# Reading an antibody's interface with a DUF2383 protein

The target, a DUF2383 domain-containing protein from Eubacteriales: MVTEADRAVLDESYKNTRMGREAINTIIGKVEDDELALDLNRQACKFVQLEEKIQKKYQKASETPPEDSLMNRTMLWGGIQMNTLLNASTEHIADMMIQGNTKGITELMKVVKKNKGVQKEYYELAQELMDFEEKNIEKLKAYLR

The starting binder, an antibody Fv: VH: EVQLVESGGGLIQPGGSLRLSCAASGFTRVLFRMSWVRQAPGKGLEWVSIITKRGRTLYADSVKGRFTISRDISKNTLYLQMNSLRAEDTAVYYCASQLLFAEFNYWGQGTLVTVSS VL: DIVMTQSPSSVSASVGDRVTITCRASQGDDNEFAWYQQKPGKAPRLLIYAGIALQSGVPSRFSGSGSGTDFTLTISSLQPEDFATYYCQQWDDYAMTFGPGTKVEIK

Computed backbone of the complex, before any changes:
């Protein structure tokens, strides 16, 4: 059975993956550097794969994803929407994506630490997401000149 | 109403040249990643060439040095200049556009190129 | 270069059957794997992207699974309109590589 703690971690993981893929989808058309475009495409594909895994967890638990949090997806994940209108340089996009991944990690980590006794499968999914976001940050650092 | 329309196919003798065009309409993010993909009669799909947003070009080994991809951004048109054509270049040539998500995965209906004597 | 294989090369099946098609890449990242459907005389149609995600407008009887270099397309209950040729595809940086195709035919 899914506990309140399980739900809290799963919901934050879900929100995190959706914000990550939406951030990339918003800016990808403005990316001029071919290597950065490839890296962001790969990151977006992985966010989609994690999102699908999370959706399957909701389905298995007979639970519904938090659709209202999608309505609040203003893409304030590192301020990407506002900044892409003003500055679309390779370095700036990479910097904003690093900030977004960092925020994703810290917000999910806070939820994990606040909620004890989370089932192993949900904890492992949250850890997989945070590890992926760490790898994203390392890849993106190459574009900071 | 996003559409890709190929043109310029036809019958040509070995060693000849053709220029294919792909006109894009209804796009809001036109020419992001545009490719030529071909299919010989009764065979599978073969990627031919891509042009990136920055204008970098890549080609399959089978066409390097003979084919040149280009585009005119102001006309939303992709081109494939095919020189030194060979019988094995006989195929339907598709223009395709792919983005990060399938939101912009579009294909034209193809144009037939027949290379025979 | 990535070498793509598909199995089987063809399958003969009846309406209502479960059909499974496998694809293997010789190397590469599983994040950019796609599946296409093509009917005779028509352009390919995207079914699955990112290895597992269903394209908008594609019926839910289609599903993608797998990881690494091994991927599977499943049609849970074959319909008359599903008789077609199916291709897997992976990117190699900006270059694409297609599998050889699997023809699904009516039994």
């Amino acid at each position: 059975m899914v506990t309140e703690a399980d739900r809290a971690v799963l919901d934050e993981s879900y929100k995190n993956t959706r914000m990550g893929r939406e951030a990339i989808n918003t800016i990808i058309g403005k990316v001029e550097d071919d290597e950065l475009a490839l890296d962001l495409n790969r990151q977006a594909c992985k966010f989609v794969q994690l999102e699908e895994k999370i959706q399957k967890k909701y389905q298995k638990a007979s639970e519904t994803p938090p659709e209202d949090s999608l309505m609040n997806r203003t893409m304030l994940w590192g301020g990407i929407q506002m900044n892409t209108l003003l500055n679309a340089s390779t370095e700036h996009i990479a910097d904003m994506m690093i900030q977004g991944n960092t925020k994703g990690i810290t917000e999910l980590m806070k939820v994990v630490k606040k909620n004890k006794g989370v089932q192993k499968e949900y904890y492992e999914l949250a850890q997989e997401l945070m590890d992926f976001e760490e790898k994203n940050i390392e890849k993106l650092k190459a574009y900071l000149r | 109403e996003v559409q890709l329309v190929e043109s310029g196919g036809g019958l040509i003798q070995p060693g000849g040249s053709l220029r294919l065009s792909c006109a894009a309409s209804g796009f809001t993010r036109v020419l992001f990643r545009m490719s030529w993909v071909r299919q010989a009669p009764g065979k599978g799909l073969e990627w031919v060439s891509i042009i990136t947003k920055r204008g970098r070009t890549l080609y399959a080994d089978s066409v390097k040095g003979r084919f040149t991809i280009s585009r005119d951004i102001s006309k939303n048109t992709l081109y494939l200049q095919m020189n030194s054509l060979r019988a094995e270049d006989t195929a339907v040539y598709y223009c395709a556009s792919q983005l990060l998500f399938a939101e912009f995965n579009y294909w034209g209906q193809g144009t037939l190129v027949t290379v025979s004597s | 270069d990535i070498v793509m294989t598909q199995s089987p090369s063809s399958v003969s099946a009846s309406v209502g059957d479960r059909v499974t098609i496998t694809c293997r890449a010789s190397q590469g990242d599983d994040n950019e794997f796609a599946w296409y459907q093509q009917k005779p005389g028509k352009a390919p149609r995207l079914l699955i992207y990112a290895g597992i995600a269903l394209q908008s407008g594609v019926p839910s009887r289609f599903s993608g699974s797998g990881s690494g270099t091994d991927f599977t397309l499943t049609i849970s209950s074959l319909q008359p309109e599903d008789f077609a040729t199916y291709y897997c595809q992976q990117w190699d940086d900006y270059a694409m590589t297609f599998g050889p195709g699997t023809k699904v035919e009516i039994k």

H: and L: mark the binder's heavy and light chains, and unprefixed residues belong to the target. Numbering runs sequentially along each chain. All structures and binding outcomes here are computed, and none has been measured.

The site is mostly helical. The heavy chain meets an acidic stretch around E32 and D34 and reaches across I28, N41 and A44, while the light chain follows the helix past L38, R42, C45 and V48 to E52. Each mutant is built on and compared with the incumbent, the best design so far.

## The surface around N41 and D34

Q: H:R33 in CDR-H1 grazes N41, and H:L100 in CDR-H3 nestles among N25, I28, N41 and A44. Is H:R33H/H:L100Y a neutral change as far as binding goes?

A: No, it is predicted to be detrimental. The histidine has no steady contact, the tyrosine only skims I28, N41 and C45, and L:W91 leaves L38 and N41. The ring may fit poorly where leucine sat, but either edit could be responsible.

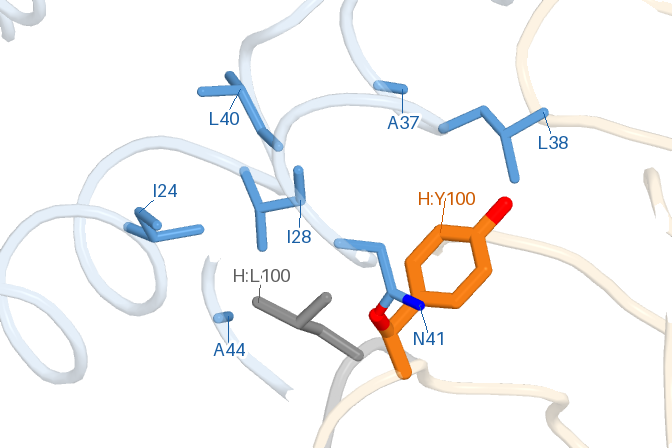
H:L100Y near I28, N41 and A44, with the old side chain gray, the new one orange and target residues blue. The close-ups each come from a single predicted structure, whose polar contacts are dashed; the text goes by what most predictions agree on, which may be fewer bonds.

Q: Take the edit at H:R33, on the fringe of N41, by itself. Briefly: H:R33H and binding?

A: It impairs predicted binding. Histidine just brushes D34, while H:L100 loses A44, H:F101 loses V48 and L:W91 loses N41. Arginine may support the neighboring loops, or its positive charge may suit this acidic region.

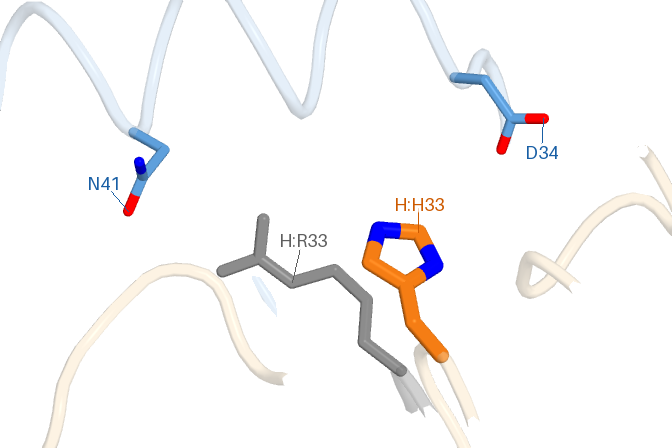
H:R33H beside D34 and N41.

Q: H:F32 in CDR-H1 rests on I28. L:Y94 in CDR-L3 lies against D34 and L38 and hydrogen-bonds to the D34 backbone. Suppose we introduce H:F32L/L:Y94S: what happens to binding?

A: Modelled binding decreases. Leucine meets N41, serine makes no lasting contact, and H:K53 loses its bond to G29. Serine is probably too short to stand in for the ring, though the leucine may share the blame.

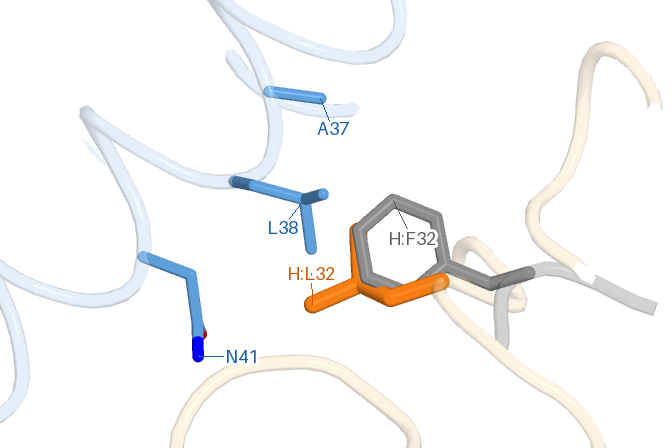
H:F32L near A37, L38 and N41, with the old binder overlaid on the new pose.

Q: In CDR-H2, H:T52 touches and hydrogen-bonds to D34, and H:R54 bonds to the E32 backbone. Is binding better after H:T52Y/H:R54S, or not?

A: Not better; the prediction is about unchanged, and the starting design remains the incumbent. Tyrosine covers D34 and L38, and serine supplies a hydrogen bond to D34. These gains plausibly offset packing lost by H:F32 and L:W91.

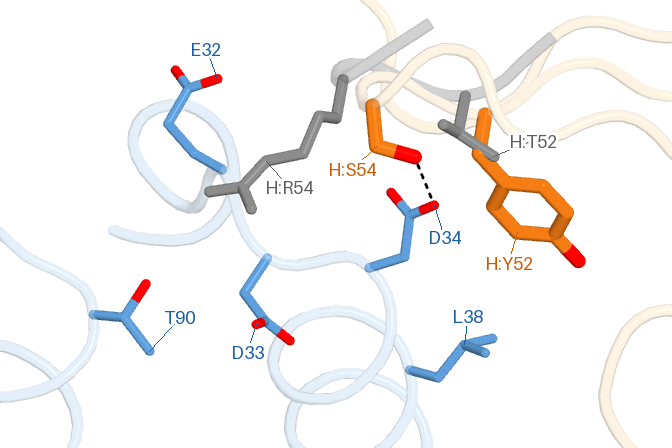
H:T52Y/H:R54S beside E32, D34 and L38.

## The E32 loop and the V48 patch

Q: H:K53 forms a salt bridge with E32 and bonds to the G29 backbone. L:A53 in CDR-L2 lightly touches V48 and E52. Is H:K53T/L:A53H neutral for binding?

A: No, it is predicted to be highly detrimental. The complex cannot be modelled reliably, so there are no new contacts to read. Threonine lacks lysine's charge and reach, and histidine may crowd the helix; either could explain the result.

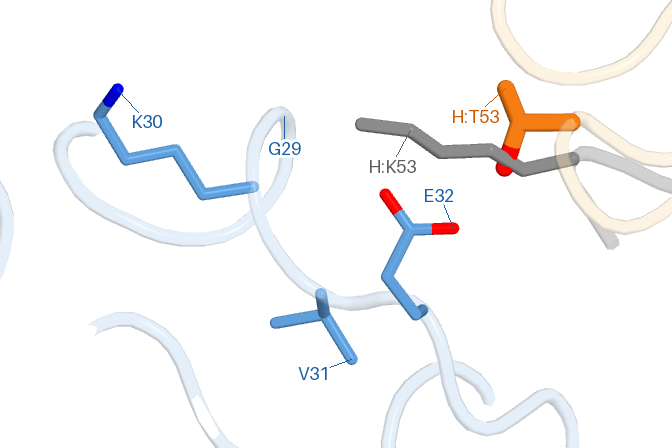
H:K53T near G29, V31 and E32, with the mutant overlaid on the earlier design's pose.

Q: L:A50 sits against C45 and V48, its backbone bonding to Q49, while H:R33 grazes N41. Briefly: H:R33A/L:A50W and binding?

A: The pair greatly impairs computed binding. Alanine has no stable contact, while tryptophan bonds to N41 and covers A44, C45 and V48. However, H:L100 loses A44 and H:F101 loses V48. The large ring may compete with CDR-H3, although those same contacts also vanish with H:R33H alone.

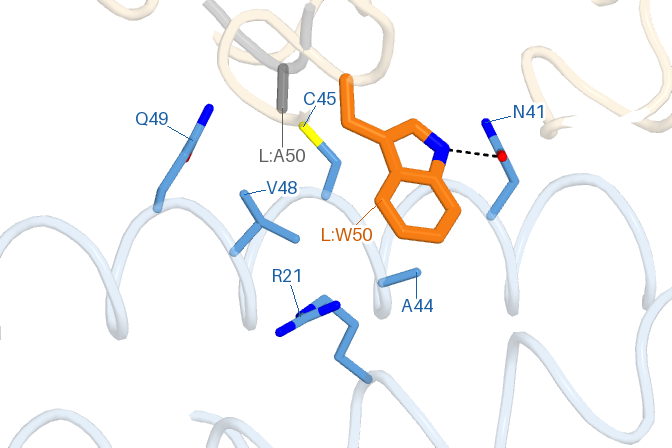
L:A50W among N41, A44, C45 and V48.

Q: H:F101 in CDR-H3 lies on A44 and V48, and L:A53 skims V48 and E52. If we introduce H:F101E/L:A53N, what happens to binding?

A: Predicted binding decreases sharply, and no trustworthy pose emerges. Burying a carboxylate against nonpolar side chains is likely to be costly. Yet both mutants that enlarge L:A53 lose a reliable pose, so that position is also suspect.

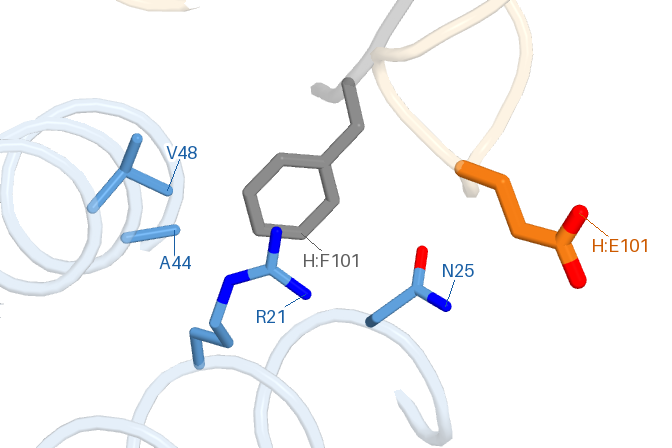
H:F101E near R21, A44 and V48, with the mutant overlaid on the earlier design's pose.

## The CDR3 loops and their neighbors

Q: H:E103 in CDR-H3 has no steady contact with the target. Is binding better after H:E103N, or not?

A: Better, yes, by prediction, and this mutant becomes the incumbent. Asparagine makes no steady contact either, but H:K53 gains a bond to the V31 backbone, and H:R54 settles against D34 with a backbone hydrogen bond. L:W91 loses N41. The effect appears indirect, perhaps from removing a negative charge or adjusting the loop.

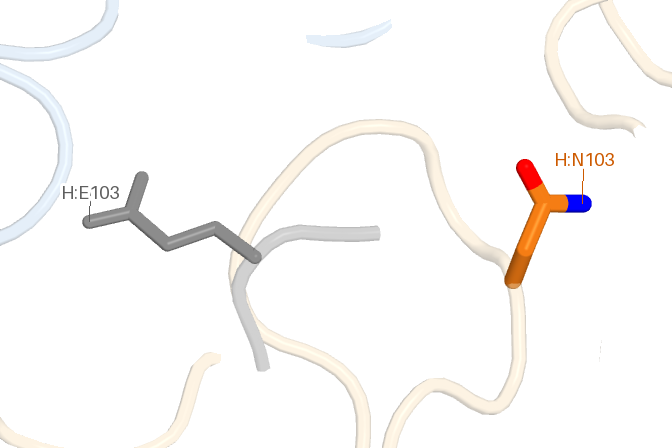
H:E103N, with the old binder overlaid on the new pose and no target residue near enough to draw.

Q: In this incumbent, H:R29 hydrogen-bonds to N25, while L:Y94 bonds to the D34 backbone and leans on L38. Is H:R29Y/L:Y94G a neutral change?

A: No, it is strongly detrimental in the model. The new tyrosine merely brushes G29, glycine holds no contact, and L:D93 loses a salt bridge with R42. This again suggests that L:Y94 needs its bulk, though neither mutant isolates it.

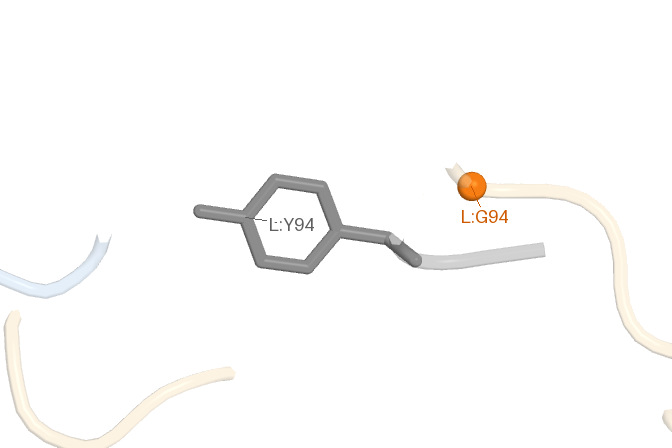
L:Y94G, with the old binder overlaid on the new pose and no target residue near enough to draw.

## Along the helix from D34 to E52

Q: L:N31 in CDR-L1 makes glancing contact with R42, C45, K46 and Q49. L:I52 in CDR-L2 rests on Q49 and E52. Briefly: L:N31S/L:I52V and binding?

A: The pair improves predicted binding, and both edits join the incumbent. Serine fits against C45 and K46, while valine keeps isoleucine's partners. Smaller side chains may let the light chain sit more snugly, but the credit cannot be divided.

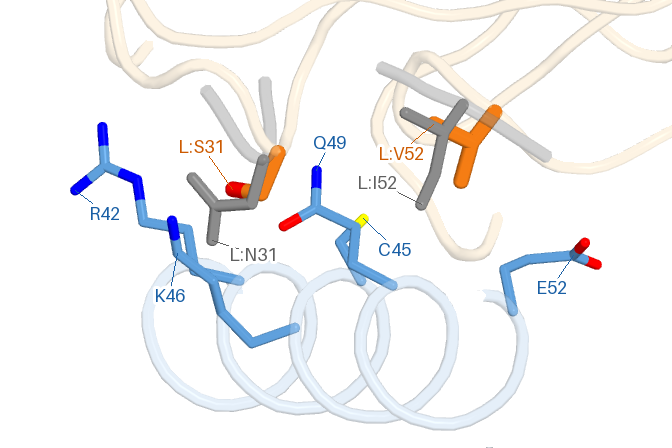
L:N31S/L:I52V along C45, K46, Q49 and E52.

Q: H:T52 and L:Y94 each touch and hydrogen-bond to D34, and the tyrosine also meets L38. Suppose we introduce H:T52F/L:Y94F: what happens to binding?

A: Computed binding stays roughly put, and the incumbent stands. Those hydrogen bonds disappear, but H:F52 lies on D34, L:F94 lies on E35 and L38, and the H:R56 backbone picks up D34. At L:Y94, the ring seems to matter more than the hydroxyl.

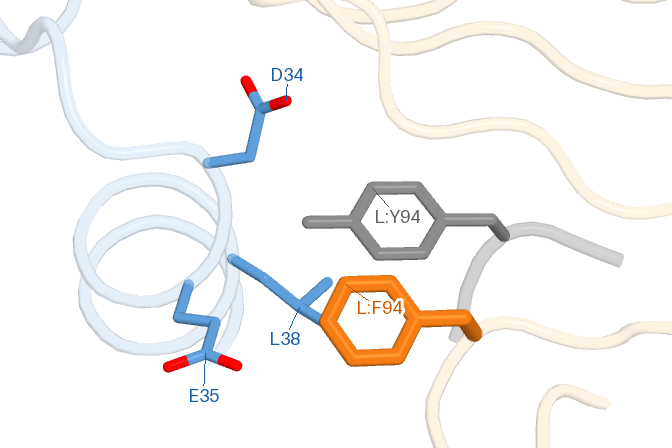
L:Y94F beside D34, E35 and L38.

Q: H:R56 forms a salt bridge with E35, and L:E32 forms one with R42 while lying against it. Is binding better after H:R56Y/L:E32H, or not?

A: Not better; it is predicted to be worse. Tyrosine only grazes D34, and histidine still touches R42 but without the charge pairing. Losing complementary charges is the likely cost, at either position or both.

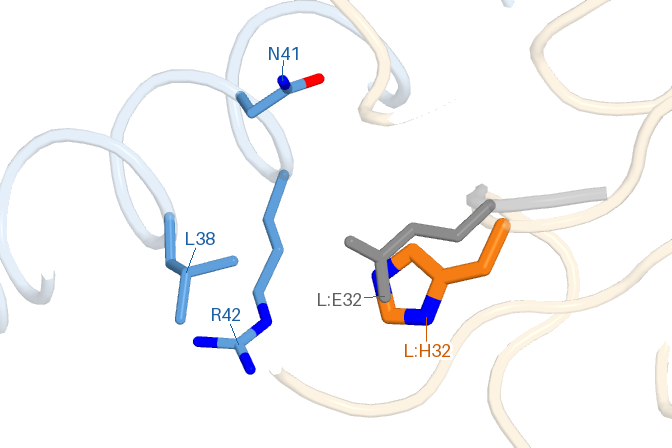
L:E32H near L38, N41 and R42.

Q: H:F32 currently has no steady contact, and the framework residue L:Y49 rests on V48. Is H:F32W/L:Y49R neutral as far as binding goes?

A: Yes, about neutral in the prediction, so neither edit is kept. Tryptophan reaches A37, L38 and N41, whereas arginine gives up V48. A gain and a loss may be cancelling.

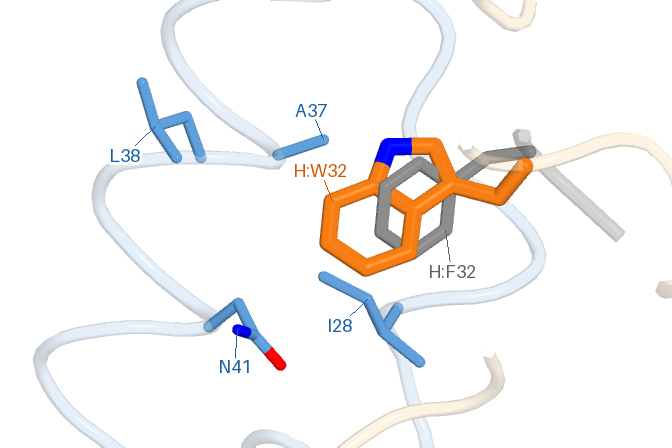
H:F32W among I28, A37, L38 and N41.

Q: L:S31 sits against C45 and K46. Briefly: L:S31E and binding?

A: There is little predicted effect, and serine stays. Glutamate keeps the same partners, but L:D29 and L:D30 lose their salt bridges with K46. Another acid may be redundant here, and its tolerance suggests that small size is not essential.

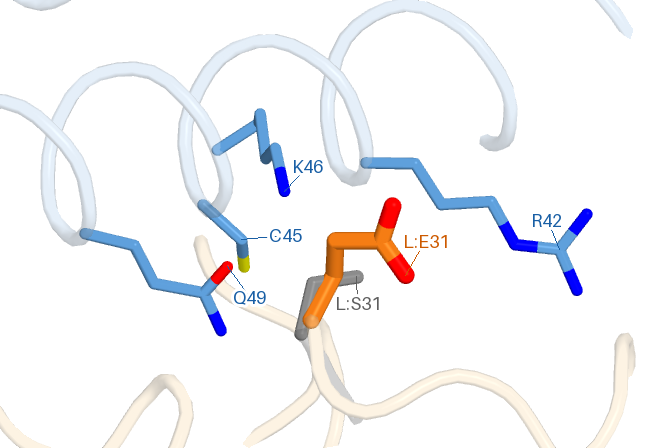
L:S31E near R42, C45, K46 and Q49.

Q: H:F101 now touches R21, A44, C45 and V48, and both it and H:A102 bond to N41 through their backbones. If we introduce H:F101Y/H:A102L, what happens to binding?

A: Predicted binding increases, and this mutant becomes the incumbent. Tyrosine hydrogen-bonds to R21 while keeping A44, C45, V48 and the backbone bond. Leucine trades alanine's backbone bond for packing against N41, R42 and C45, and L:D30 and L:S31 gain contact with Q49. A well-placed hydroxyl and fuller packing may both contribute.

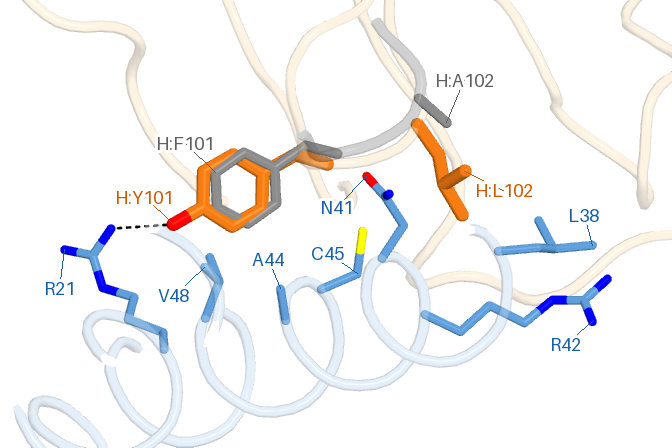
H:F101Y/H:A102L among R21, N41, R42, C45 and V48.

## The whole interface

The best design carries H:F101Y/H:A102L/H:E103N/L:N31S/L:I52V and is predicted to bind far better than the start, with a confidently modelled interface.

Its sequence: VH: EVQLVESGGGLIQPGGSLRLSCAASGFTRVLFRMSWVRQAPGKGLEWVSIITKRGRTLYADSVKGRFTISRDISKNTLYLQMNSLRAEDTAVYYCASQLLYLNFNYWGQGTLVTVSS VL: DIVMTQSPSSVSASVGDRVTITCRASQGDDSEFAWYQQKPGKAPRLLIYAGVALQSGVPSRFSGSGSGTDFTLTISSLQPEDFATYYCQQWDDYAMTFGPGTKVEIK

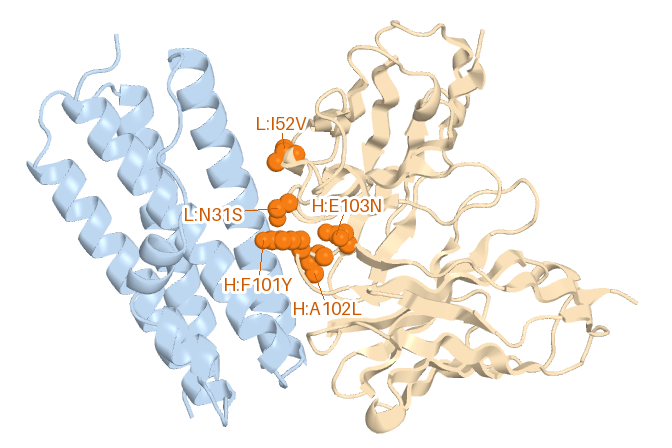
The final complex, with the target pale blue, the binder pale orange and side chains that differ from the start as orange spheres.

What does this target want? At the center, the predictions favor hydrophobic packing from H:L100, H:Y101 and H:L102 across I28, N41, A44, C45 and V48, with a hydroxyl toward R21 and neutral H:N103 alongside. Around it they favor matched charges: H:K53 and H:R56 facing E32 and E35, and light-chain acids facing R42 and K46. They also favor an aromatic ring at L:Y94 against L38, and the pairing of L:S31 with L:V52 along the helix.

The predictions argue against replacing H:R33, despite its faint direct contact. Less certainly, because the evidence comes from paired edits, they discourage enlarging L:A50, L:A53 or H:L100, shrinking L:Y94 to a small residue, removing the charges at H:K53, H:R56 or L:E32, and placing an acid over A44 and V48.